# Tuning a nanobody against a bacterial glutaredoxin family protein

The starting design is a 121-residue nanobody, set against a bacterial glutaredoxin family protein with all three CDR loops involved. Nothing here is measured: both the structures and the effects on binding are computed.

Target: MQQGNERVVVYGADWCGVTTGTLRHLDQIGVPYDYVDVDQDAAASQWVKDQNKGKELKPTLDIEGEVLSAPRDYMLDDALKRHGILA

Starting nanobody: QVQLVESGGGLVQAGGSLRLSCTASGYSVSKNIFAWYRQAPGKERELVAAILRHGSTTYADSVKGRFTISRDNTKNTVSLQMDSLKPEDTAVYYCNAYNLGRSERRNDDFWGQGTQVTVSS

Structure prediction before any mutation:
């Protein structure tokens, strides 16, 4: 098993433009991530709702336990710096 | 190569307790999403509880306060402690592992064979 090992997990959906925009940003800055499609995993969907007052906000990111819901790129970068993932 | 083996099911009186275990091989319980699902006769399979990579948990409303999911990285097991059992908890309980992958939009889903839990009144 060589999957599921990154410090950043992105919970989202393929149809969501905000999700794909965030994934594109992570790719551009060279930060690896794992991706979870909440349409295909009921546990992930429920967890995302739990983090967002019952709403399935996409994307929701888990950065070593810190949860960000649909962050703007600068907020995401700040969190990545706080975790030592981004310089 | 991934195998999930459930154990701990059985017959128990209402108000009693059971502890289900799911042992994974070829797959780390600490790095992925693990969940328990259940399916009662005539019903669709439903989420019971899940534990995510960094230890976050989520529960179905029907089991909150009664069930506890936990992880033992040393034994590579995920457990479900079920307390205050009700006849409505009678079902086949399945262990599920969701395999995460970098930049992949589809990941592999693994299921155990299931273990029967029967709660008598």
């Amino acid at each position: 098993m060589q999957q599921g090992n990154e410090r950043v997990v992105v919970y989202g959906a393929d149809w969501c433009g905000v999700t794909t925009g965030t994934l594109r940003h992570l790719d551009q800055i060279g930060v690896p991530y794992d991706y979870v499609d909440v349409d295909q995993d009921a546990a992930a969907s429920q967890w995302v709702k739990d983090q967002n007052k019952g709403k399935e906000l996409k994307p929701t990111l888990d950065i070593e336990g810190e949860v960000l819901s649909a962050p703007r790129d600068y907020m995401l970068d700040d969190a990545l710096k706080r975790h030592g993932i981004l310089a | 190569q991934v195998q999930l083996v459930e154990s701990g099911g059985g017959l128990v009186q209402a108000g009693g307790s059971l502890r289900l275990s799911c042992t994974a091989s070829g797959y780390s319980v600490s790095k992925n999403i693990f969940a328990w699902y259940r399916q009662a006769p005539g019903k669709e399979r439903e989420l019971v509880a899940a534990i995510l990579r960094h230890g976050s948990t989520t529960y179905a409303d029907s089991v909150k306060g009664r069930f506890t999911i936990s992880r033992d990285n040393t034994k590579n097991t995920v457990s479900l402690q079920m307390d205050s059992l009700k006849p409505e908890d009678t079902a086949v309980y399945y262990c599920n592992a969701y395999n995460l992958g970098r930049s992949e939009r589809r990941n592999d889903d693994f299921w155990g064979q299931g273990t029967q839990v029967t709660v008598s009144s």

Numbering runs sequentially along each chain, without an antibody scheme. The binder's CDR1 meets the target's N-terminal tail, while CDR3 lies along the strand carrying target D34 to V36. CDR2 reaches from the helix bearing target A43 and W47 across to target V9 and D62. Each trial makes substitutions in the template, the best design so far.

## 1. E104Y/R105N

Does E104Y/R105N send predicted binding up, down or leave it flat? Flat, so the template stays. In CDR3, position 104 has no lasting hold on the target in either form, and R105 only grazes target D14, so there is probably little to lose.

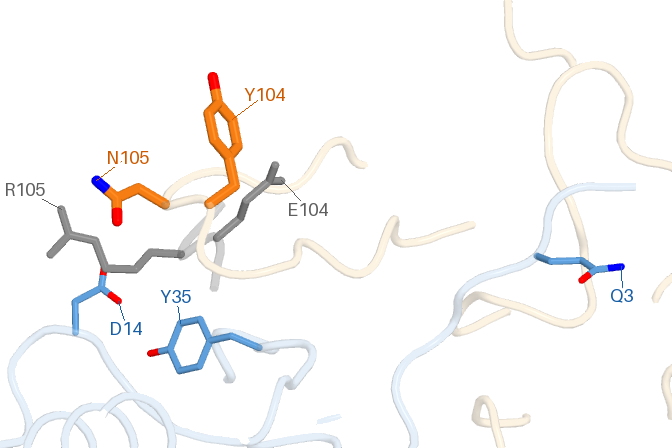
E104Y/R105N near target Q3, D14 and Y35, with old side chains gray, new ones orange and target residues blue. In every panel, a dashed line is a polar contact in that particular model; the text counts only contacts that most of the models share.

## 2. H54F

Does H54F make a stronger or weaker binder? Far stronger, by prediction, and it becomes the template. In CDR2, histidine hydrogen-bonds to target D62 and the G65 backbone. Phenylalanine gives up those bonds, stays against target D62 and E64, and reaches R7 and V9. A nonpolar ring probably suits the valine and the hydrocarbon stems of its charged neighbours.

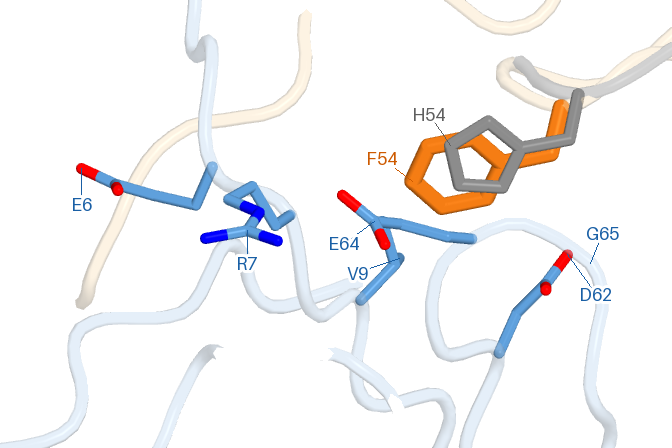
H54F among target R7, V9, D62, E64 and G65.

## 3. K31H/I33K

Is predicted binding better after K31H/I33K? No, it is far worse, and the pair is dropped. In the template's CDR1, K31 hydrogen-bonds to target N5 and I33 rests against target V36. The variant cannot be placed reliably. A charge beside that valine could be costly, but neither substitution is isolated.

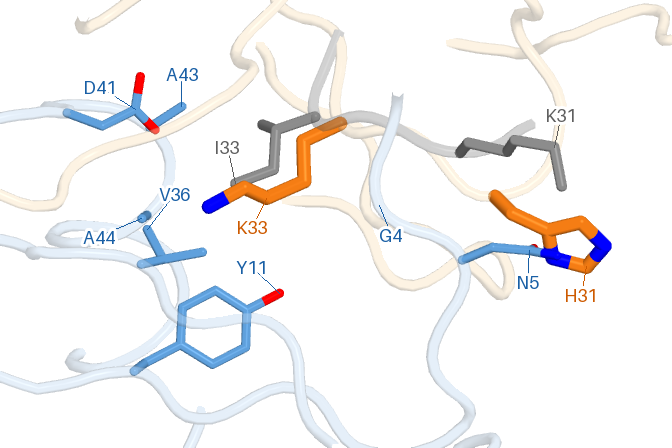
K31H/I33K laid onto the template's pose, near target N5, Y11 and V36.

## 4. F54Y

How does F54Y bind compared with the template? More weakly in the model, so F54 stays. Tyrosine gains a hydrogen bond to the target's R7 backbone but loses contact with V9. Accommodating the hydroxyl may draw the ring off that nonpolar spot.

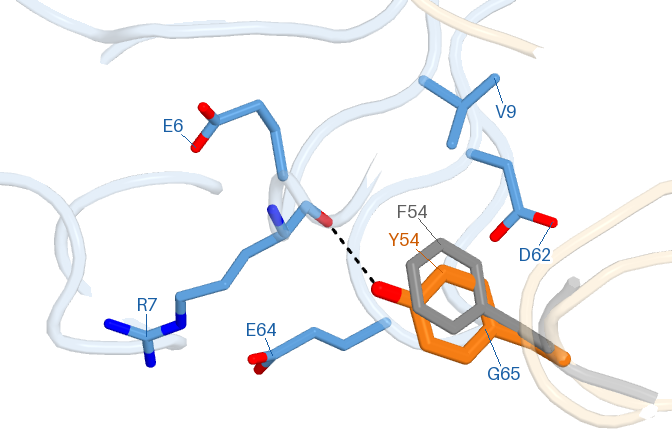
F54Y beside target R7, V9, D62 and E64.

## 5. S28T/Y98F

How does S28T/Y98F compare in predicted affinity? It outperforms the template and replaces it. CDR1 position 28 keeps its backbone hydrogen bond to target Q3. In CDR3, F98 retains the tyrosine's contacts with target V36 and D41 and adds Q40. Shedding a hydroxyl may help the ring settle, though either substitution could be responsible.

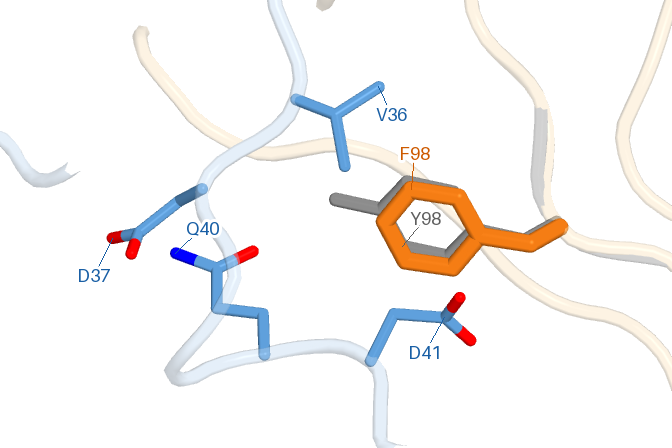
Y98F beside target V36, Q40 and D41.

## 6. F54P

What should we expect from F54P? Much weaker predicted binding, so the template stands. Proline keeps none of the ring's contacts with target R7, V9, D62 and E64, and binder S56 loses its hydrogen bond to target W47. Proline is probably too short, and may also distort the loop.

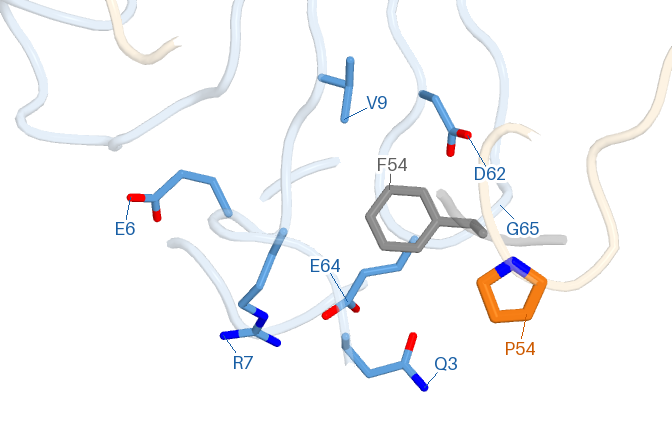
F54P near target R7, V9, D62 and E64.

## 7. L52F/R53G

Up, down or flat for L52F/R53G? Predicted binding goes down, and the pair is set aside. In CDR2, F52 adds target A43 and A44 to leucine's contacts with Y11 and W47. Glycine gives up arginine's salt bridge to target D34 and hydrogen bond to the E6 backbone. It may also loosen the loop, but the two effects are entangled.

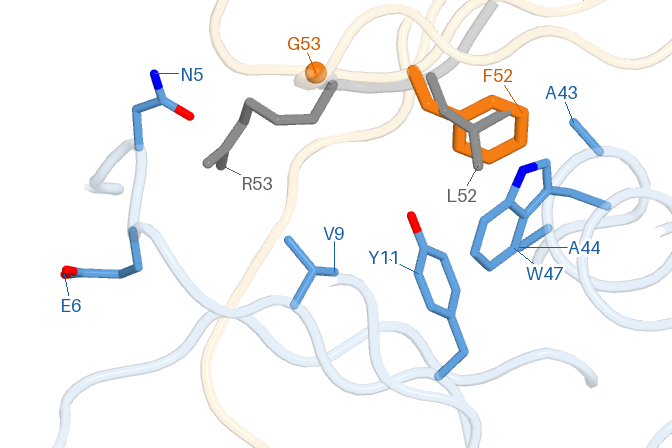
L52F/R53G near target E6, Y11, A43 and W47.

## 8. R53P

Would R53P be a stronger or weaker binder? Stronger, the model says, and it is carried forward. Proline also forfeits the salt bridge and only brushes target Y11, while binder K31 gains a backbone hydrogen bond with target G4. The salt bridge appears dispensable, and proline may brace CDR2 in a way glycine cannot.

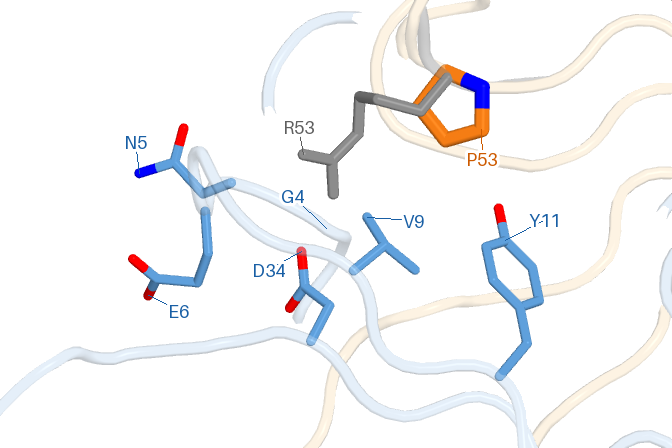
R53P near target E6, Y11 and D34.

## 9. K31H/L52F

Is binding better after K31H/L52F? Yes, it is predicted to be, making this the new template. H31 lies against target G4 and N5 and hydrogen-bonds to the E6 backbone, replacing lysine's backbone bond with G4. Binder N99 now bonds to the G4 backbone. The larger F52 again extends to target A43 and A44.

Either substitution may drive the gain. Both appeared in losing pairs, which casts suspicion on their earlier partners, I33K and R53G, although the template has since changed.

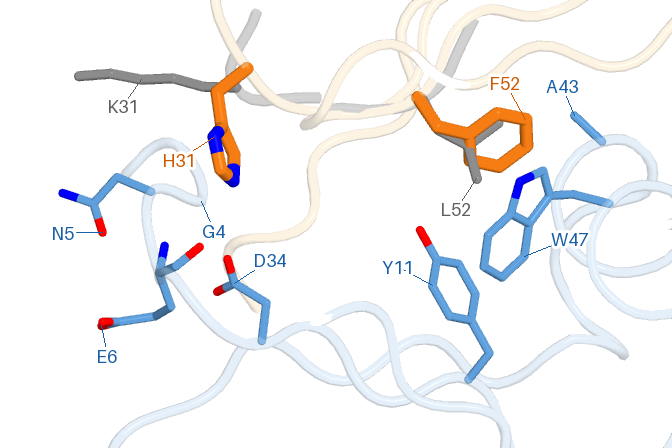
K31H/L52F near target G4, N5, E6, Y11, A43 and W47.

## 10. G101L/D108L

How does G101L/D108L bind relative to the template? More weakly, as computed, so it is discarded. Both CDR3 positions only skim the target before and after, leaving the leucines little to bury. Meanwhile binder T28 and N32 lose hydrogen bonds to target Q3 and G4, suggesting a disturbed grip on the tail.

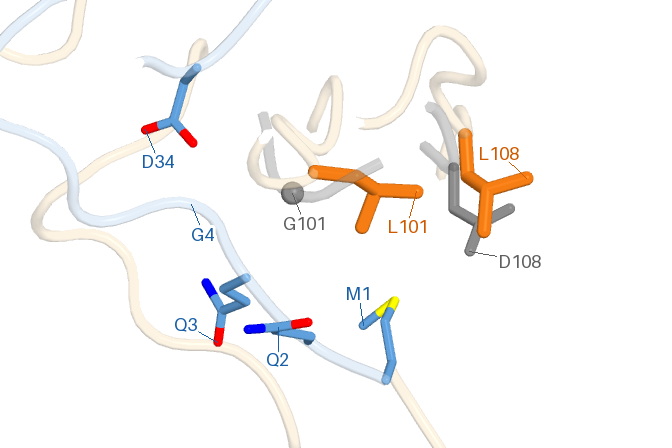
G101L/D108L near target M1, Q2 and D34.

## 11. N99Q/L100T

Where does N99Q/L100T stand in predicted affinity? It falls short of the template, which stays. In CDR3, N99 hydrogen-bonds to the backbone of target Q2 and G4, whereas the longer glutamine finds no stable partner. Threonine at 100 keeps target D34 but trades V9 for V36. Either the lost bonds or the smaller nonpolar surface could account for the drop.

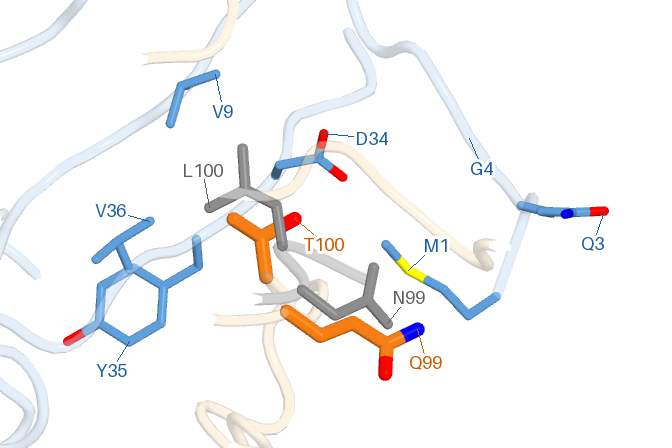
N99Q/L100T near target G4, V9, D34 and V36.

## 12. F54H

What would we expect on applying F54H? Weaker binding is predicted, and F54 is kept. Histidine regains its hydrogen bond to target D62 but lets go of V9. As with tyrosine, a polar bond seems poor compensation for leaving the valine.

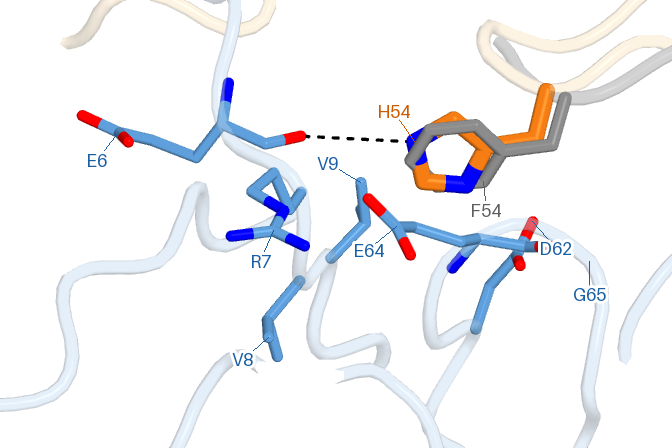
F54H among target R7, V9, D62 and E64.

## 13. T58S/Y59F

Does T58S/Y59F move binding up or down? The prediction is flat, and the template is unchanged. In CDR2, serine preserves threonine's hydrogen bond to target D50 while losing contact with Q46 and W47, so the hydroxyl may matter more than the methyl. Neither residue at 59 engages the target consistently.

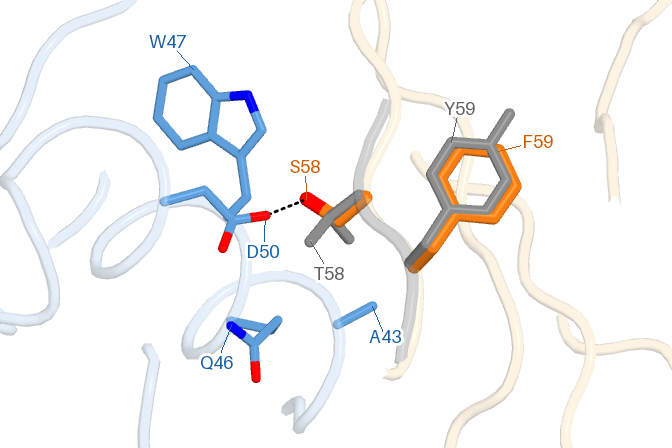
T58S/Y59F near target Q46, W47 and D50.

## 14. F54L

Stronger or weaker with F54L? Far weaker in the model, so it goes no further. Leucine still touches target V9 and D62 but misses R7 and E64, and binder H31 and N32 lose hydrogen bonds to the tail. Being nonpolar is apparently not enough: the site seems to need a broad, flat ring.

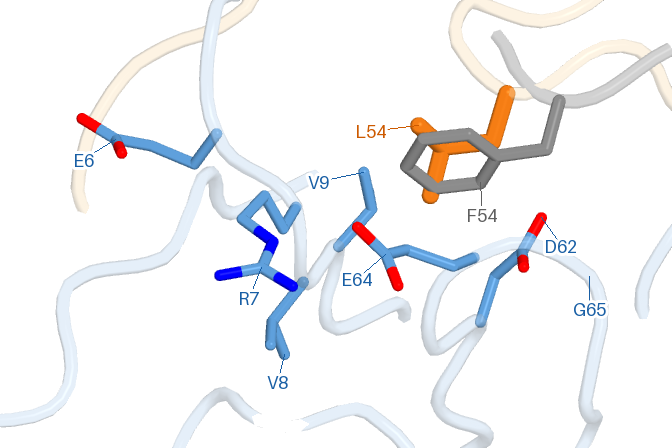
F54L among target R7, V9, D62 and E64.

## 15. G101M

Is predicted binding better after G101M? No, it is about the same, so G101 stays. Methionine settles against target Q2 and Q3, which glycine only grazes, and binder R102 gains a salt bridge to target D14. The contacts don't explain why these additions bring no benefit.

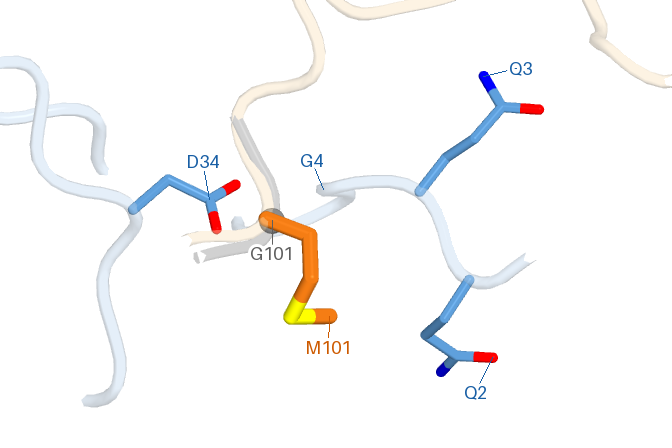
G101M beside target Q2, Q3, G4 and D34.

## 16. S56V/N99K

How does S56V/N99K bind compared with the template? Much more weakly, by prediction, and it is dropped. Valine touches target W47 but lacks the hydroxyl for serine's hydrogen bond. Lysine loses N99's bonds to the tail, and binder Y27 and T28 lose contacts with target M1 and Q3. Both replacements of N99 accompany declines, though neither comes alone.

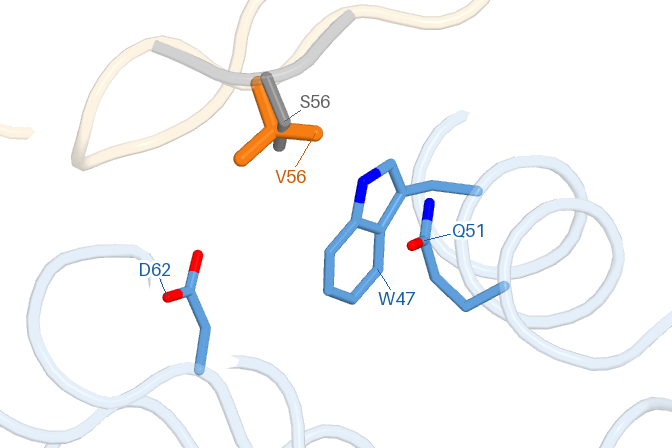
S56V near target W47, Q51 and D62.

## 17. Y27F/G101M

How does Y27F/G101M compare in predicted affinity? It closely matches the template, which is retained. In CDR1, F27 lies against target M1 and Q3 just as tyrosine does, and M101 again meets target Q2 and Q3. Since G101M alone changes little, the hydroxyl at 27 looks expendable.

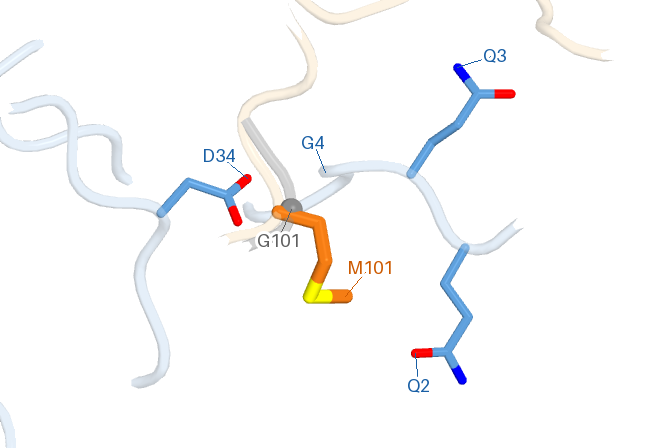
G101M beside target Q2, Q3, G4 and D34.

## 18. T28I/N107K

What should we expect of T28I/N107K? Weaker predicted binding, leaving the template in place. T28 hydrogen-bonds to target Q3 through both backbone and side chain, and isoleucine keeps neither bond. In CDR3, lysine loses N107's light touch on target Y35, V36 and Q40. The loss at 28 looks the likelier cause, but is not isolated.

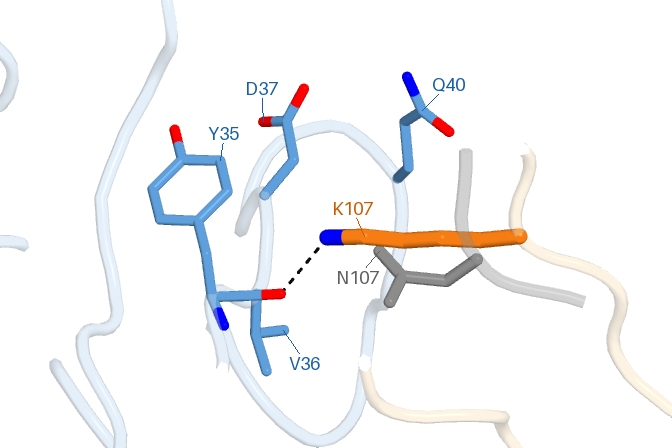
N107K near target Y35, V36 and Q40.

## 19. Y59F

Up, down or flat for Y59F? Flat, as modelled, so Y59 stays. Neither ring makes sustained contact with the target. This also suggests that T58S is roughly neutral in trial 13, with no opposing effect masking it.

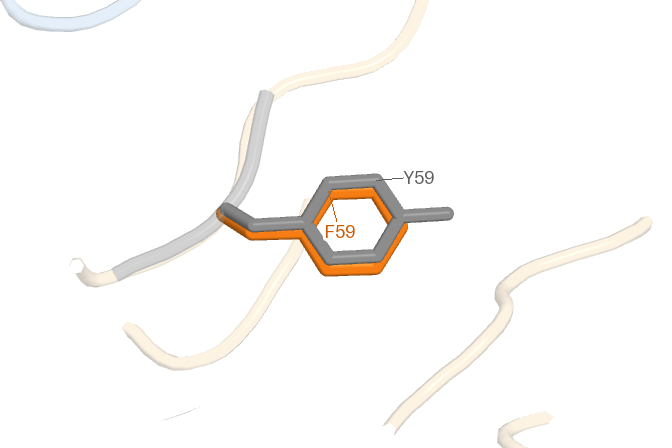
Y59F, with no target residue close enough to draw.

## What this target wants

The best design is the one from trial 9, carrying S28T/K31H/L52F/R53P/H54F/Y98F. It is predicted to bind far better than the start, with a confidently modelled interface.

Final nanobody: QVQLVESGGGLVQAGGSLRLSCTASGYTVSHNIFAWYRQAPGKERELVAAIFPFGSTTYADSVKGRFTISRDNTKNTVSLQMDSLKPEDTAVYYCNAFNLGRSERRNDDFWGQGTQVTVSS

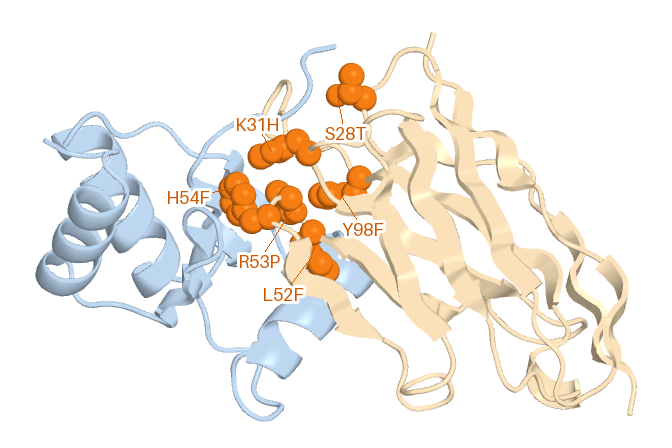
The final complex, with the target pale blue, the binder pale orange and side chains that differ from the start as orange spheres.

Above all, the predictions favor phenylalanine at binder position 54, spanning target R7, V9, D62 and E64. Polar rings do worse there, and leucine and proline far worse. Next door they favor proline at 53 over a salt-bridging arginine.

The remaining preferences rest largely on paired substitutions. On the target's helix, the favored design places a large nonpolar F52 against A43, A44 and W47, with small hydroxyl-bearing residues at 56 and 58 bonding to W47 and D50. Binder F98 and L100 cover target V36 and V9. Compact polar residues, binder T28, H31, N32 and N99, hold the target's tail, mostly through its backbone, while a ring at 27 covers target M1.

The predictions caution against lysine at 33, glycine at 53, longer side chains at 99, and nonpolar replacements at 28 or 56. The substitutions tried at peripheral positions 59, 101, 104 and 105 offer no predicted gain.